Researcher: The target is limonene-1,2-epoxide hydrolase, an enzyme from Actinomycetes. The site is a largely hydrophobic patch of helices, strands and loops, with several positively charged side chains.

Target sequence: MAEKSPAEISQLFLEALALDDPTTALTYVDPDIAYTNVGFAPIHGKRRVAKFFKVMENPRVGFGVQFINVTADGSVVLTERIDELSVGRFRLQFWVCGRFEVHDGLITVWRDYFDFFQFFVKAPLRGLVALALPGTQKPLPKPTVTGVASIG

The starting binder has two helices and 86 residues: SDDDDEIEDLLIILNFLQQLKQSIKMLKDVVRYLLKNSKLSEKDRKILEAILKAADEVEEDIQDLIEKVIKEIRKAIKKKKRKKKN

Backbone model:
Amino acid sequence: MAEKSPAEISQLFLEALALDDPTTALTYVDPDIAYTNVGFAPIHGKRRVAKFFKVMENPRVGFGVQFINVTADGSVVLTERIDELSVGRFRLQFWVCGRFEVHDGLITVWRDYFDFFQFFVKAPLRGLVALALPGTQKPLPKPTVTGVASIG
Amino acid sequence: SDDDDEIEDLLIILNFLQQLKQSIKMLKDVVRYLLKNSKLSEKDRKILEAILKAADEVEEDIQDLIEKVIKEIRKAIKKKKRKKKN
Repeated sequence: MAEKSPAEISQLFLEALALDDPTTALTYVDPDIAYTNVGFAPIHGKRRVAKFFKVMENPRVGFGVQFINVTADGSVVLTERIDELSVGRFRLQFWVCGRFEVHDGLITVWRDYFDFFQFFVKAPLRGLVALALPGTQKPLPKPTVTGVASIG
Repeated sequence: SDDDDEIEDLLIILNFLQQLKQSIKMLKDVVRYLLKNSKLSEKDRKILEAILKAADEVEEDIQDLIEKVIKEIRKAIKKKKRKKKN
């Protein structure tokens, strides 16, 4: 029985969120997780992360992820991604570098780095332009079911 | 405490949404400036007007999220007061 690598755990976690499945995503989360979007205060603990997901739970709100690079050194995983946050038709697509630490199959650190000028100025402008000029921005594709095994 | 942690986390979400709303407002101001102070082709004017309308809709959606977060903050405060009384 093969254990999932830290890189696989990190990817499955984000893919579960992109499939609107926070219940599955939380199965990868350590009770003492430190979740940080750098520039904002950290959120400590699985219970607090779960409440964060629940507050953002809304049929109009979505998350997307496209992995560019994923590398691992032992328990440390570095990801380069394009993330998408959406409200209705409005889509914020932005570049993110994230650090995960995974111990015993559970994420103990989830720390995302993204540029605030990109996030609060450039990405919103692009998202608004896309609403006015359809076709100037493509939605990120959804992951396959579970992201592990898909039978075509 | 757990109640203080919940309020703190909700304030982080609120701050994020308020900053995003402010970004949309700033972009609207830039578009309004261009509409008022630029010689625009009819096509360019229509594009800027469409962007402004889209920004109004997005701002409303963000405001709805803000109001939901404020409601959750009020719930957390009431829960904290109930526990303090007990």

Modeller: All structures and outcomes here come from computational prediction, so real binding may differ.

Researcher: What would you expect from I51P, in the binder's second helix?

Modeller: Expect much weaker binding, likely. Ile51 rests against target Val129, whereas proline only grazes target Leu128 and Ala132. Proline lacks a backbone NH and probably distorts the helix, which would fit the loss of nearby contacts with target Leu133 and Arg89. The starting design remains the current lead.

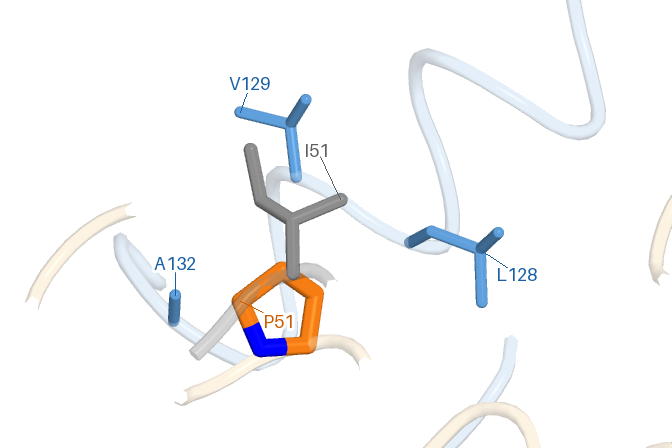
I51P near target Leu128, Val129 and Ala132, with the old side chain gray, the new one orange and target residues blue. Only one of the repeated predictions is pictured each time, with dashes for its possible hydrogen bonds; some don't hold up in repeat predictions, and the text doesn't count them.

Researcher: Does binding rise after D61K, further along that helix?

Modeller: No, predicted binding falls sharply. Asp61 forms a salt bridge with target Arg60 and touches target Val87. Lysine keeps the Val87 contact but cannot pair with another positive charge, which probably explains the drop. Asp61 stays.

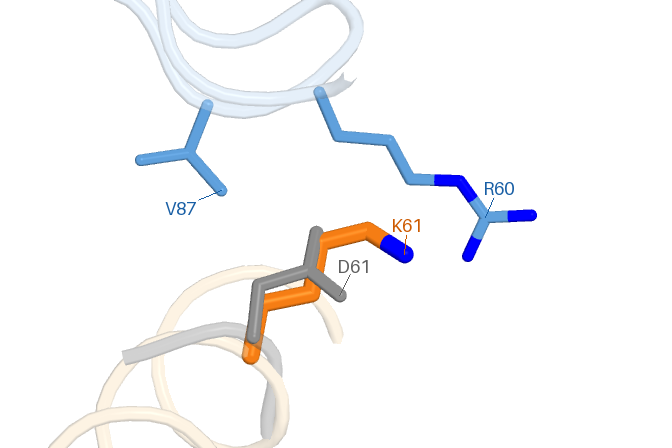
D61K beside target Arg60 and Val87.

Researcher: True or false: the D61E variant binds less tightly than the current lead.

Modeller: False; predicted binding is roughly equal. Glutamate keeps both the bridge to target Arg60 and the contact with target Val87, suggesting that charge matters more here than exact length. With no gain, it is not adopted.

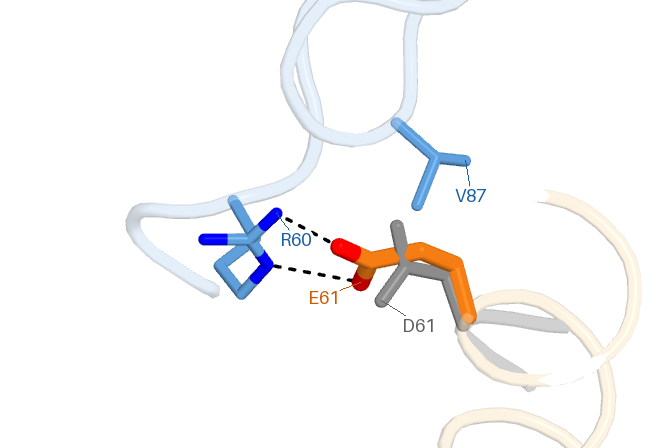
D61E with target Arg60 and Val87.

Researcher: Is L27Y, in the first helix, likely to make the binder stickier?

Modeller: Yes, likely stickier. Leu27 lies against target Pro124, Leu125 and Leu128. Tyrosine keeps both leucines and adds a hydrogen bond to the backbone of target Val121. Other contacts shift too, with binder Asn15 reaching target Phe40 and binder Leu20 moving from target Phe120 to Pro124, so the benefit may come from how the whole helix sits. This becomes the current lead.

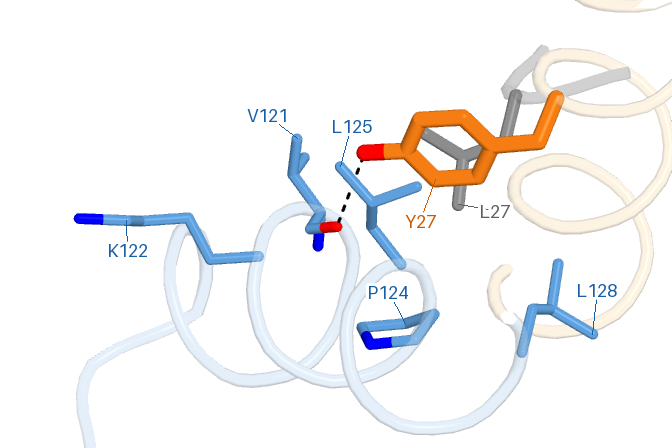
L27Y among target Val121, Lys122, Pro124, Leu125 and Leu128.

Researcher: Is binding gained or reduced with F16L, also in the first helix?

Modeller: Neither; it is predicted to be about unchanged. Phe16 touches target Asn37, Phe40, Phe114, Phe119 and Phe120, while leucine reaches only Phe40 and Phe120. A smaller hydrophobic side chain apparently serves this aromatic cluster about as well. The current lead keeps Phe16.

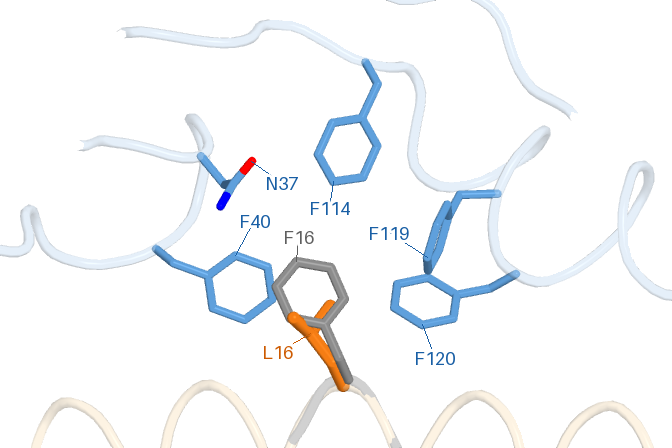
F16L with target Asn37, Phe40, Phe114, Phe119 and Phe120.

Researcher: Gain, loss or no change from Y27I?

Modeller: No real change is predicted. Isoleucine gives up the hydrogen bond to target Val121 and sits against target Pro124, Leu125 and Leu128, so that bond seems dispensable. The original leucine touches the same residues, and the contacts do not explain why it fares worse. We continue with Tyr27.

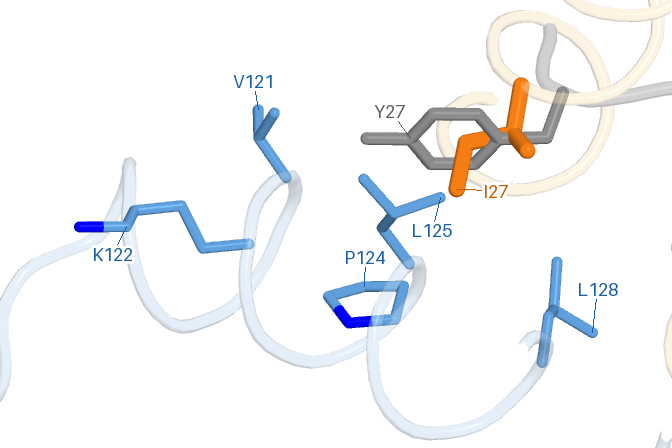
Y27I among target Val121, Lys122, Pro124, Leu125 and Leu128.

Researcher: What would you expect from D5N, Q19V and A50R together?

Modeller: Expect roughly unchanged binding. In the first helix, Asn5 still touches target Arg48 but lacks aspartate's salt bridge, and Val19 meets target Phe120 as glutamine does. In the second, Arg50 retains alanine's contact with target Ala132 and adds a hydrogen bond to its backbone. The effects may be small or may cancel. None is carried forward.

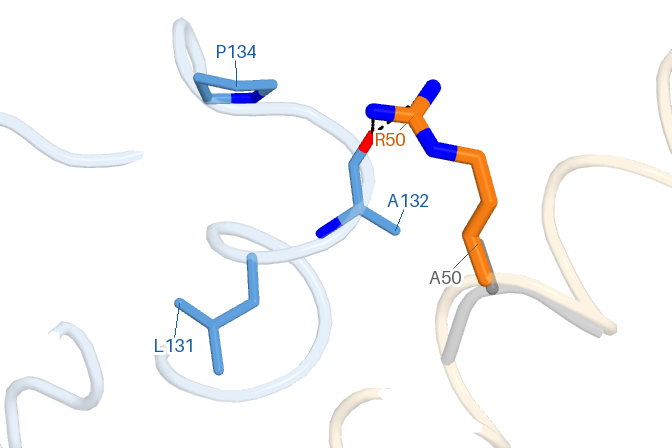
A50R near target Leu131, Ala132 and Pro134.

Researcher: Does binding rise after I51W?

Modeller: No, it is predicted to fall steeply, and the model cannot place the binder reliably. Tryptophan may be too bulky for the space isoleucine fills against target Val129. Taken with the proline result, this suggests a need for a medium-sized hydrophobic residue that suits a helix. Ile51 stays.

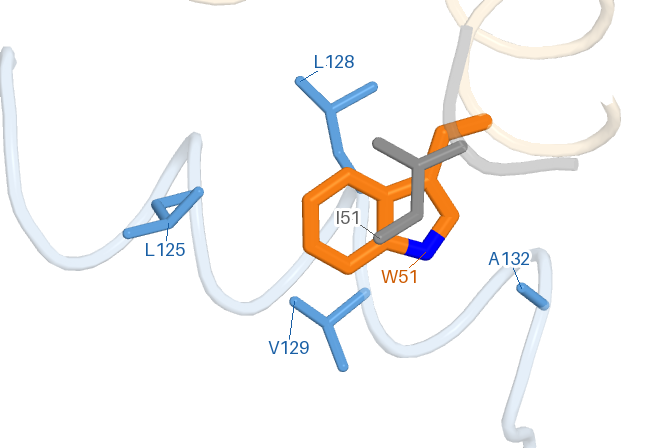
I51W with target Leu125, Leu128, Val129 and Ala132.

Researcher: True or false: combining E6K, S23A and Y27L in the first helix gives looser binding than the current lead.

Modeller: True, much looser in the prediction, with no dependable bound arrangement. Glu6 pairs with target Lys51, which a lysine would probably repel. Alanine lacks the hydroxyl of Ser23, which hydrogen bonds to the backbone of target Phe120, and Y27L undoes the earlier gain. Any of these could contribute, and all are set aside.

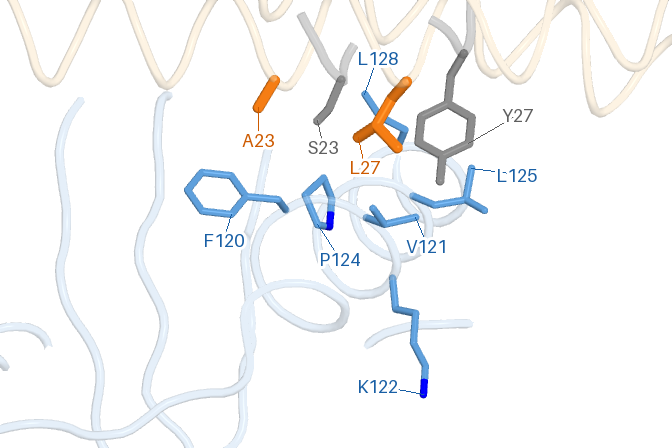
Y27L and S23A near target Phe120, Val121, Lys122, Pro124, Leu125 and Leu128.

Researcher: Are D9Q, S23T and D61S likely to make the binder stickier?

Modeller: No, likely less sticky. Gln9, in the first helix, still touches target Ile43 but loses aspartate's salt bridge to target Arg48. Ser61 offers target Arg60 a hydrogen bond in place of a bridge. Thr23 preserves the bond to target Phe120 and also reaches target Pro124. The missing charges are plausible causes, though this step cannot separate them from S23T. The current lead stands.

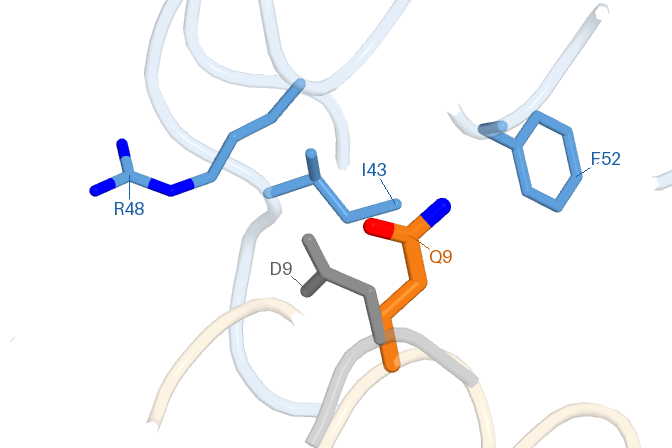
D9Q with target Ile43, Arg48 and Phe52.

Researcher: Is binding gained or reduced with D5N, I24V and K68H?

Modeller: Neither; the prediction is about level. Asn5 again lacks the bridge to target Arg48. Ile24, in the first helix, contacts target Phe90 and Leu128, while valine just brushes Leu128. Lys68, in the second, hydrogen bonds to the backbone of target Val55 and Glu57, while histidine hardly reaches Val55. These contacts appear expendable, but the replacements bring no gain and are dropped.

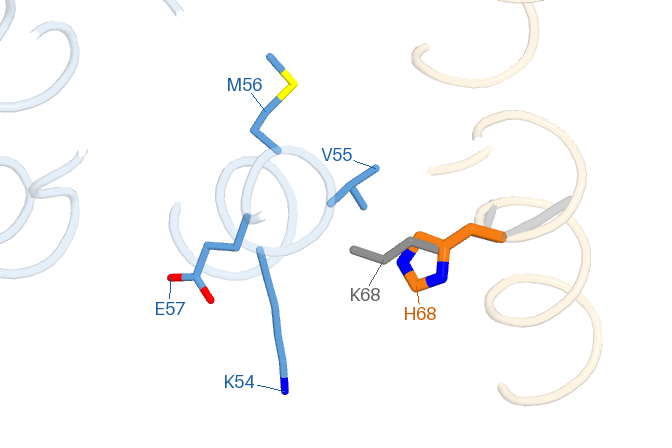
K68H near target Lys54, Val55, Met56 and Glu57.

Researcher: Gain, loss or no change from D5W, Q19V and S23I?

Modeller: A predicted loss. Trp5 lies against target Arg48 without a salt bridge, and Val19 still meets target Phe120. Ile23 touches target Phe120 and Pro124 but cannot make serine's hydrogen bond. Since Q19V and an uncharged residue 5 are tolerated in earlier combinations, suspicion falls on S23I or the bulk of tryptophan. We keep the current lead.

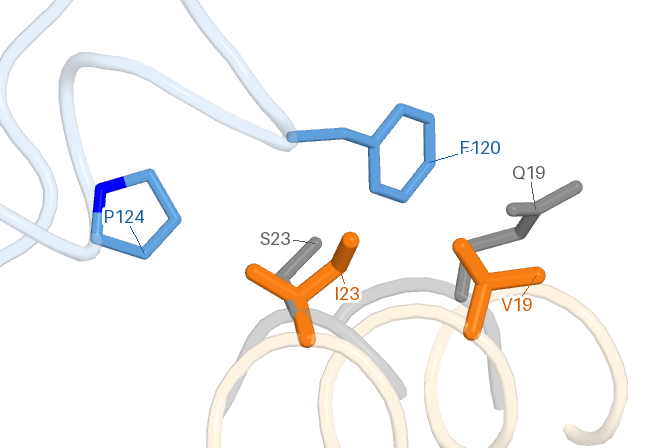
S23I and Q19V beside target Phe120 and Pro124.

Researcher: What would you expect from Q19M, L20A and L65S?

Modeller: Expect far weaker binding, likely. Met19 maintains the contact with target Phe120. However, Leu20 in the first helix fits against target Leu92 and Pro124, and alanine merely skims Phe120. Leu65 in the second covers target Asn58, Val61 and Val87, and serine scarcely reaches Asn58. Shrinking both leucines probably leaves hydrophobic surface poorly covered, though their separate shares are unknown. None is kept.

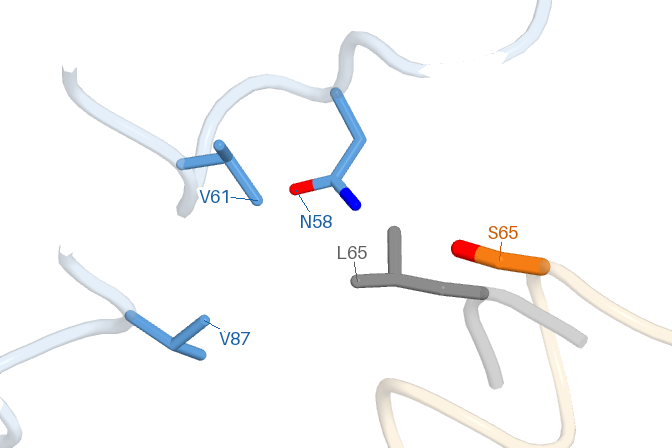
L65S with target Asn58, Val61 and Val87.

Researcher: Does binding rise after D9S, A54V and E57K?

Modeller: No, predicted binding falls. Ser9 touches target Ile43 but loses the bridge to target Arg48. In the second helix, Val54 meets target Leu131 as alanine does, while E57K exchanges a bridge with target Arg89 for a positive charge near target Arg60. Poorer charge matching is a reasonable inference, without singling out one replacement. The current lead is unchanged.

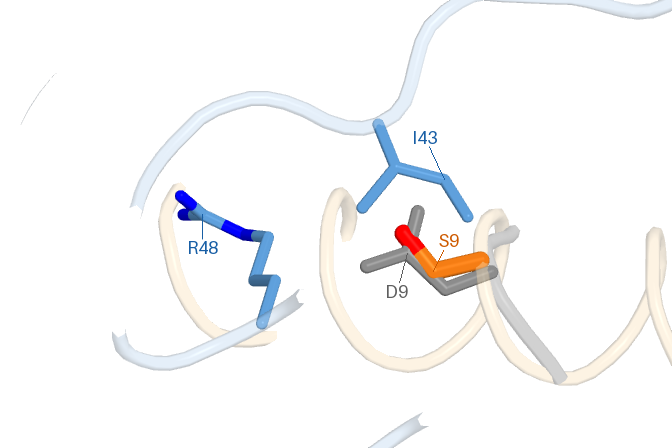
D9S beside target Ile43 and Arg48.

Researcher: True or false: the variant with D9L, F16V and V58Y binds less tightly than the current lead.

Modeller: True, it is expected to bind far less tightly, and no convincing placement emerges. D9L removes the charge facing target Arg48, F16V shrinks the side chain in the target's aromatic cluster, and V58Y puts a large ring where valine fits against target Phe90 and Leu128. Crowding or lost charge could be responsible, but the cause is unresolved. This variant is discarded.

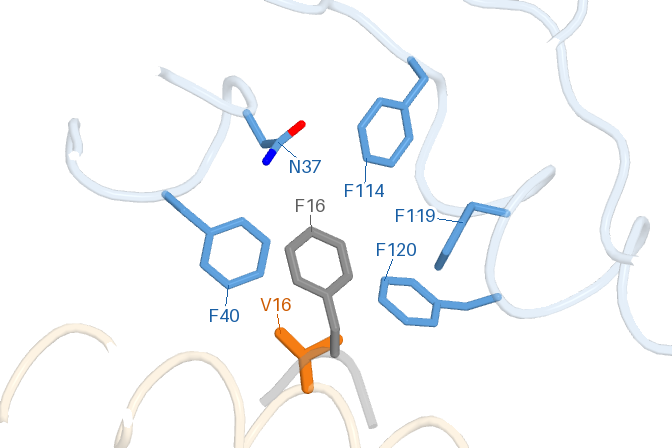
F16V, with the variant laid onto the earlier design's pose, near target Asn37, Phe40, Phe114, Phe119 and Phe120.

Researcher: Are I12Q, F16V and Y27I, all in the first helix, likely to make the binder stickier?

Modeller: Yes, likely stickier. Ile12 touches target Phe40 and Ile43; glutamine keeps Phe40 and adds a hydrogen bond to the backbone of target Ala41. Val16 holds on to target Phe40, Phe119 and Phe120 while leaving Asn37 and Phe114. Ile27 sits against target Pro124, Leu125 and Leu128, and binder Leu20 now reaches target Phe119 and Phe120.

Y27I alone makes little difference, so the gain may come from the new bond, a closer fit, or the combination. Valine at 16 can evidently be accommodated, which points toward D9L or V58Y in the previous step. All three replacements enter the current lead.

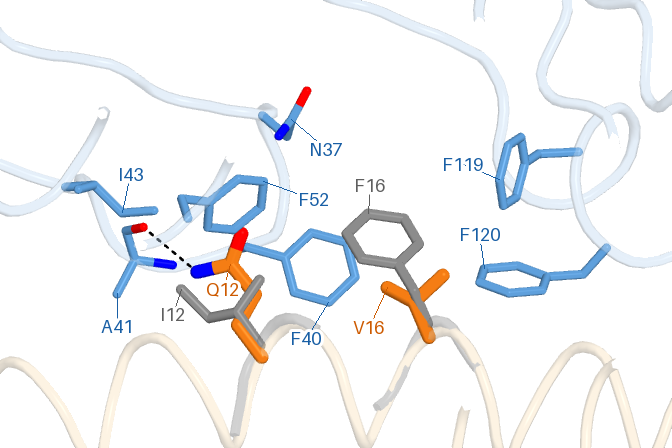
F16V and I12Q among target Asn37, Phe40, Ala41, Ile43, Phe52, Phe119 and Phe120.

Researcher: Is binding gained or reduced with D5P, E49K and K85A?

Modeller: Neither; the modelled binding is much the same. Pro5 touches target Arg48 without aspartate's bridge, and proline is probably easier to accept near the start of a helix than in its middle. Second-helix positions 49 and 85 have no lasting target contact before or after. These are not adopted.

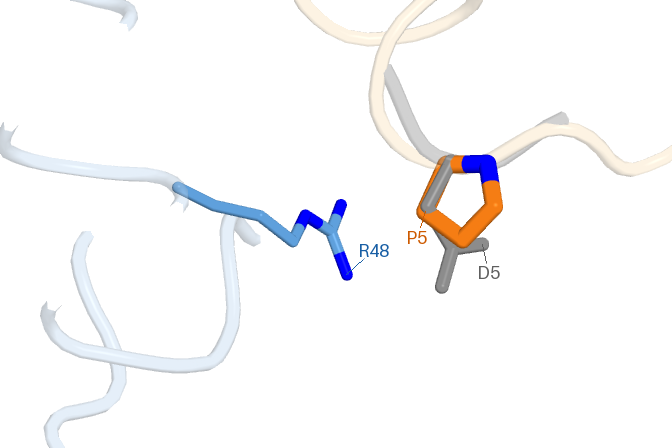
D5P beside target Arg48.

Researcher: Gain, loss or no change from E8K, I13V and E72L?

Modeller: No appreciable change is predicted. In the first helix, Glu8 has no stable contact, while lysine brings a positive charge near target Arg48. Ile13 touches target Phe52, Val55 and Met56, and valine retains only Phe52. In the second helix, Leu72 loses glutamate's bridge to target Lys51 and only grazes Val55. The contacts do not explain why this costs so little. The current lead stays.

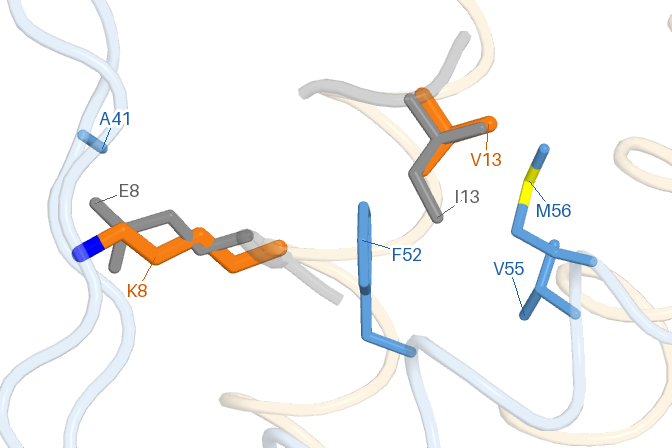
I13V and E8K near target Ala41, Phe52, Val55 and Met56.

Researcher: Which design is best overall?

Modeller: The one carrying I12Q, F16V and L27I relative to the start, with position 27 changed by way of tyrosine. It is predicted to bind far better than the starting design, and its interface is modelled with confidence.

Final sequence: SDDDDEIEDLLQILNVLQQLKQSIKMIKDVVRYLLKNSKLSEKDRKILEAILKAADEVEEDIQDLIEKVIKEIRKAIKKKKRKKKN

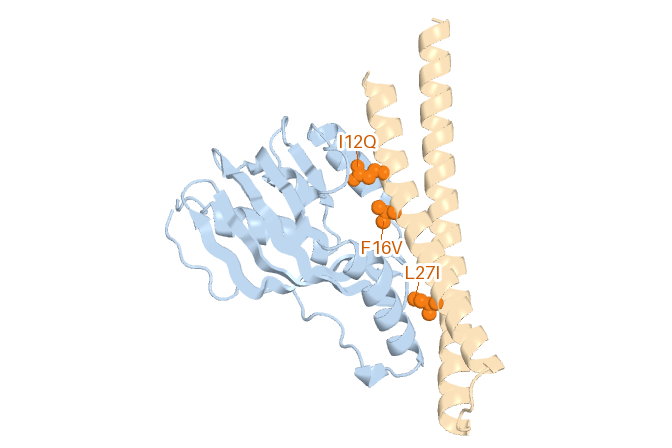
The whole final complex, with the target pale blue, the binder pale orange and side chains that differ from the start as orange spheres.

Researcher: What does this target want from a binder?

Modeller: The predictions favor hydrophobic side chains of moderate size along both helices. Binder Val16 and Leu20 meet the target's phenylalanines, and Ile27 covers target Pro124, Leu125 and Leu128, where tyrosine also serves. Binder Ile51 fits target Val129, Val58 fits target Phe90 and Leu128, and Leu65 fits target Val61 and Val87.

They also favor acidic residues facing the target's positive charges, most clearly aspartate or glutamate at binder position 61 opposite target Arg60. Binder Asp9 opposite target Arg48, and the backbone hydrogen bonds made by binder Gln12 and Ser23, look worth keeping, although that evidence comes only from combined replacements. The charge at position 5 seems optional.

They argue against proline or tryptophan at 51 and lysine at 61 and, less certainly, against shrinking Leu20 and Leu65 together, a bulky ring at 58, or positive charges at 6 and 57.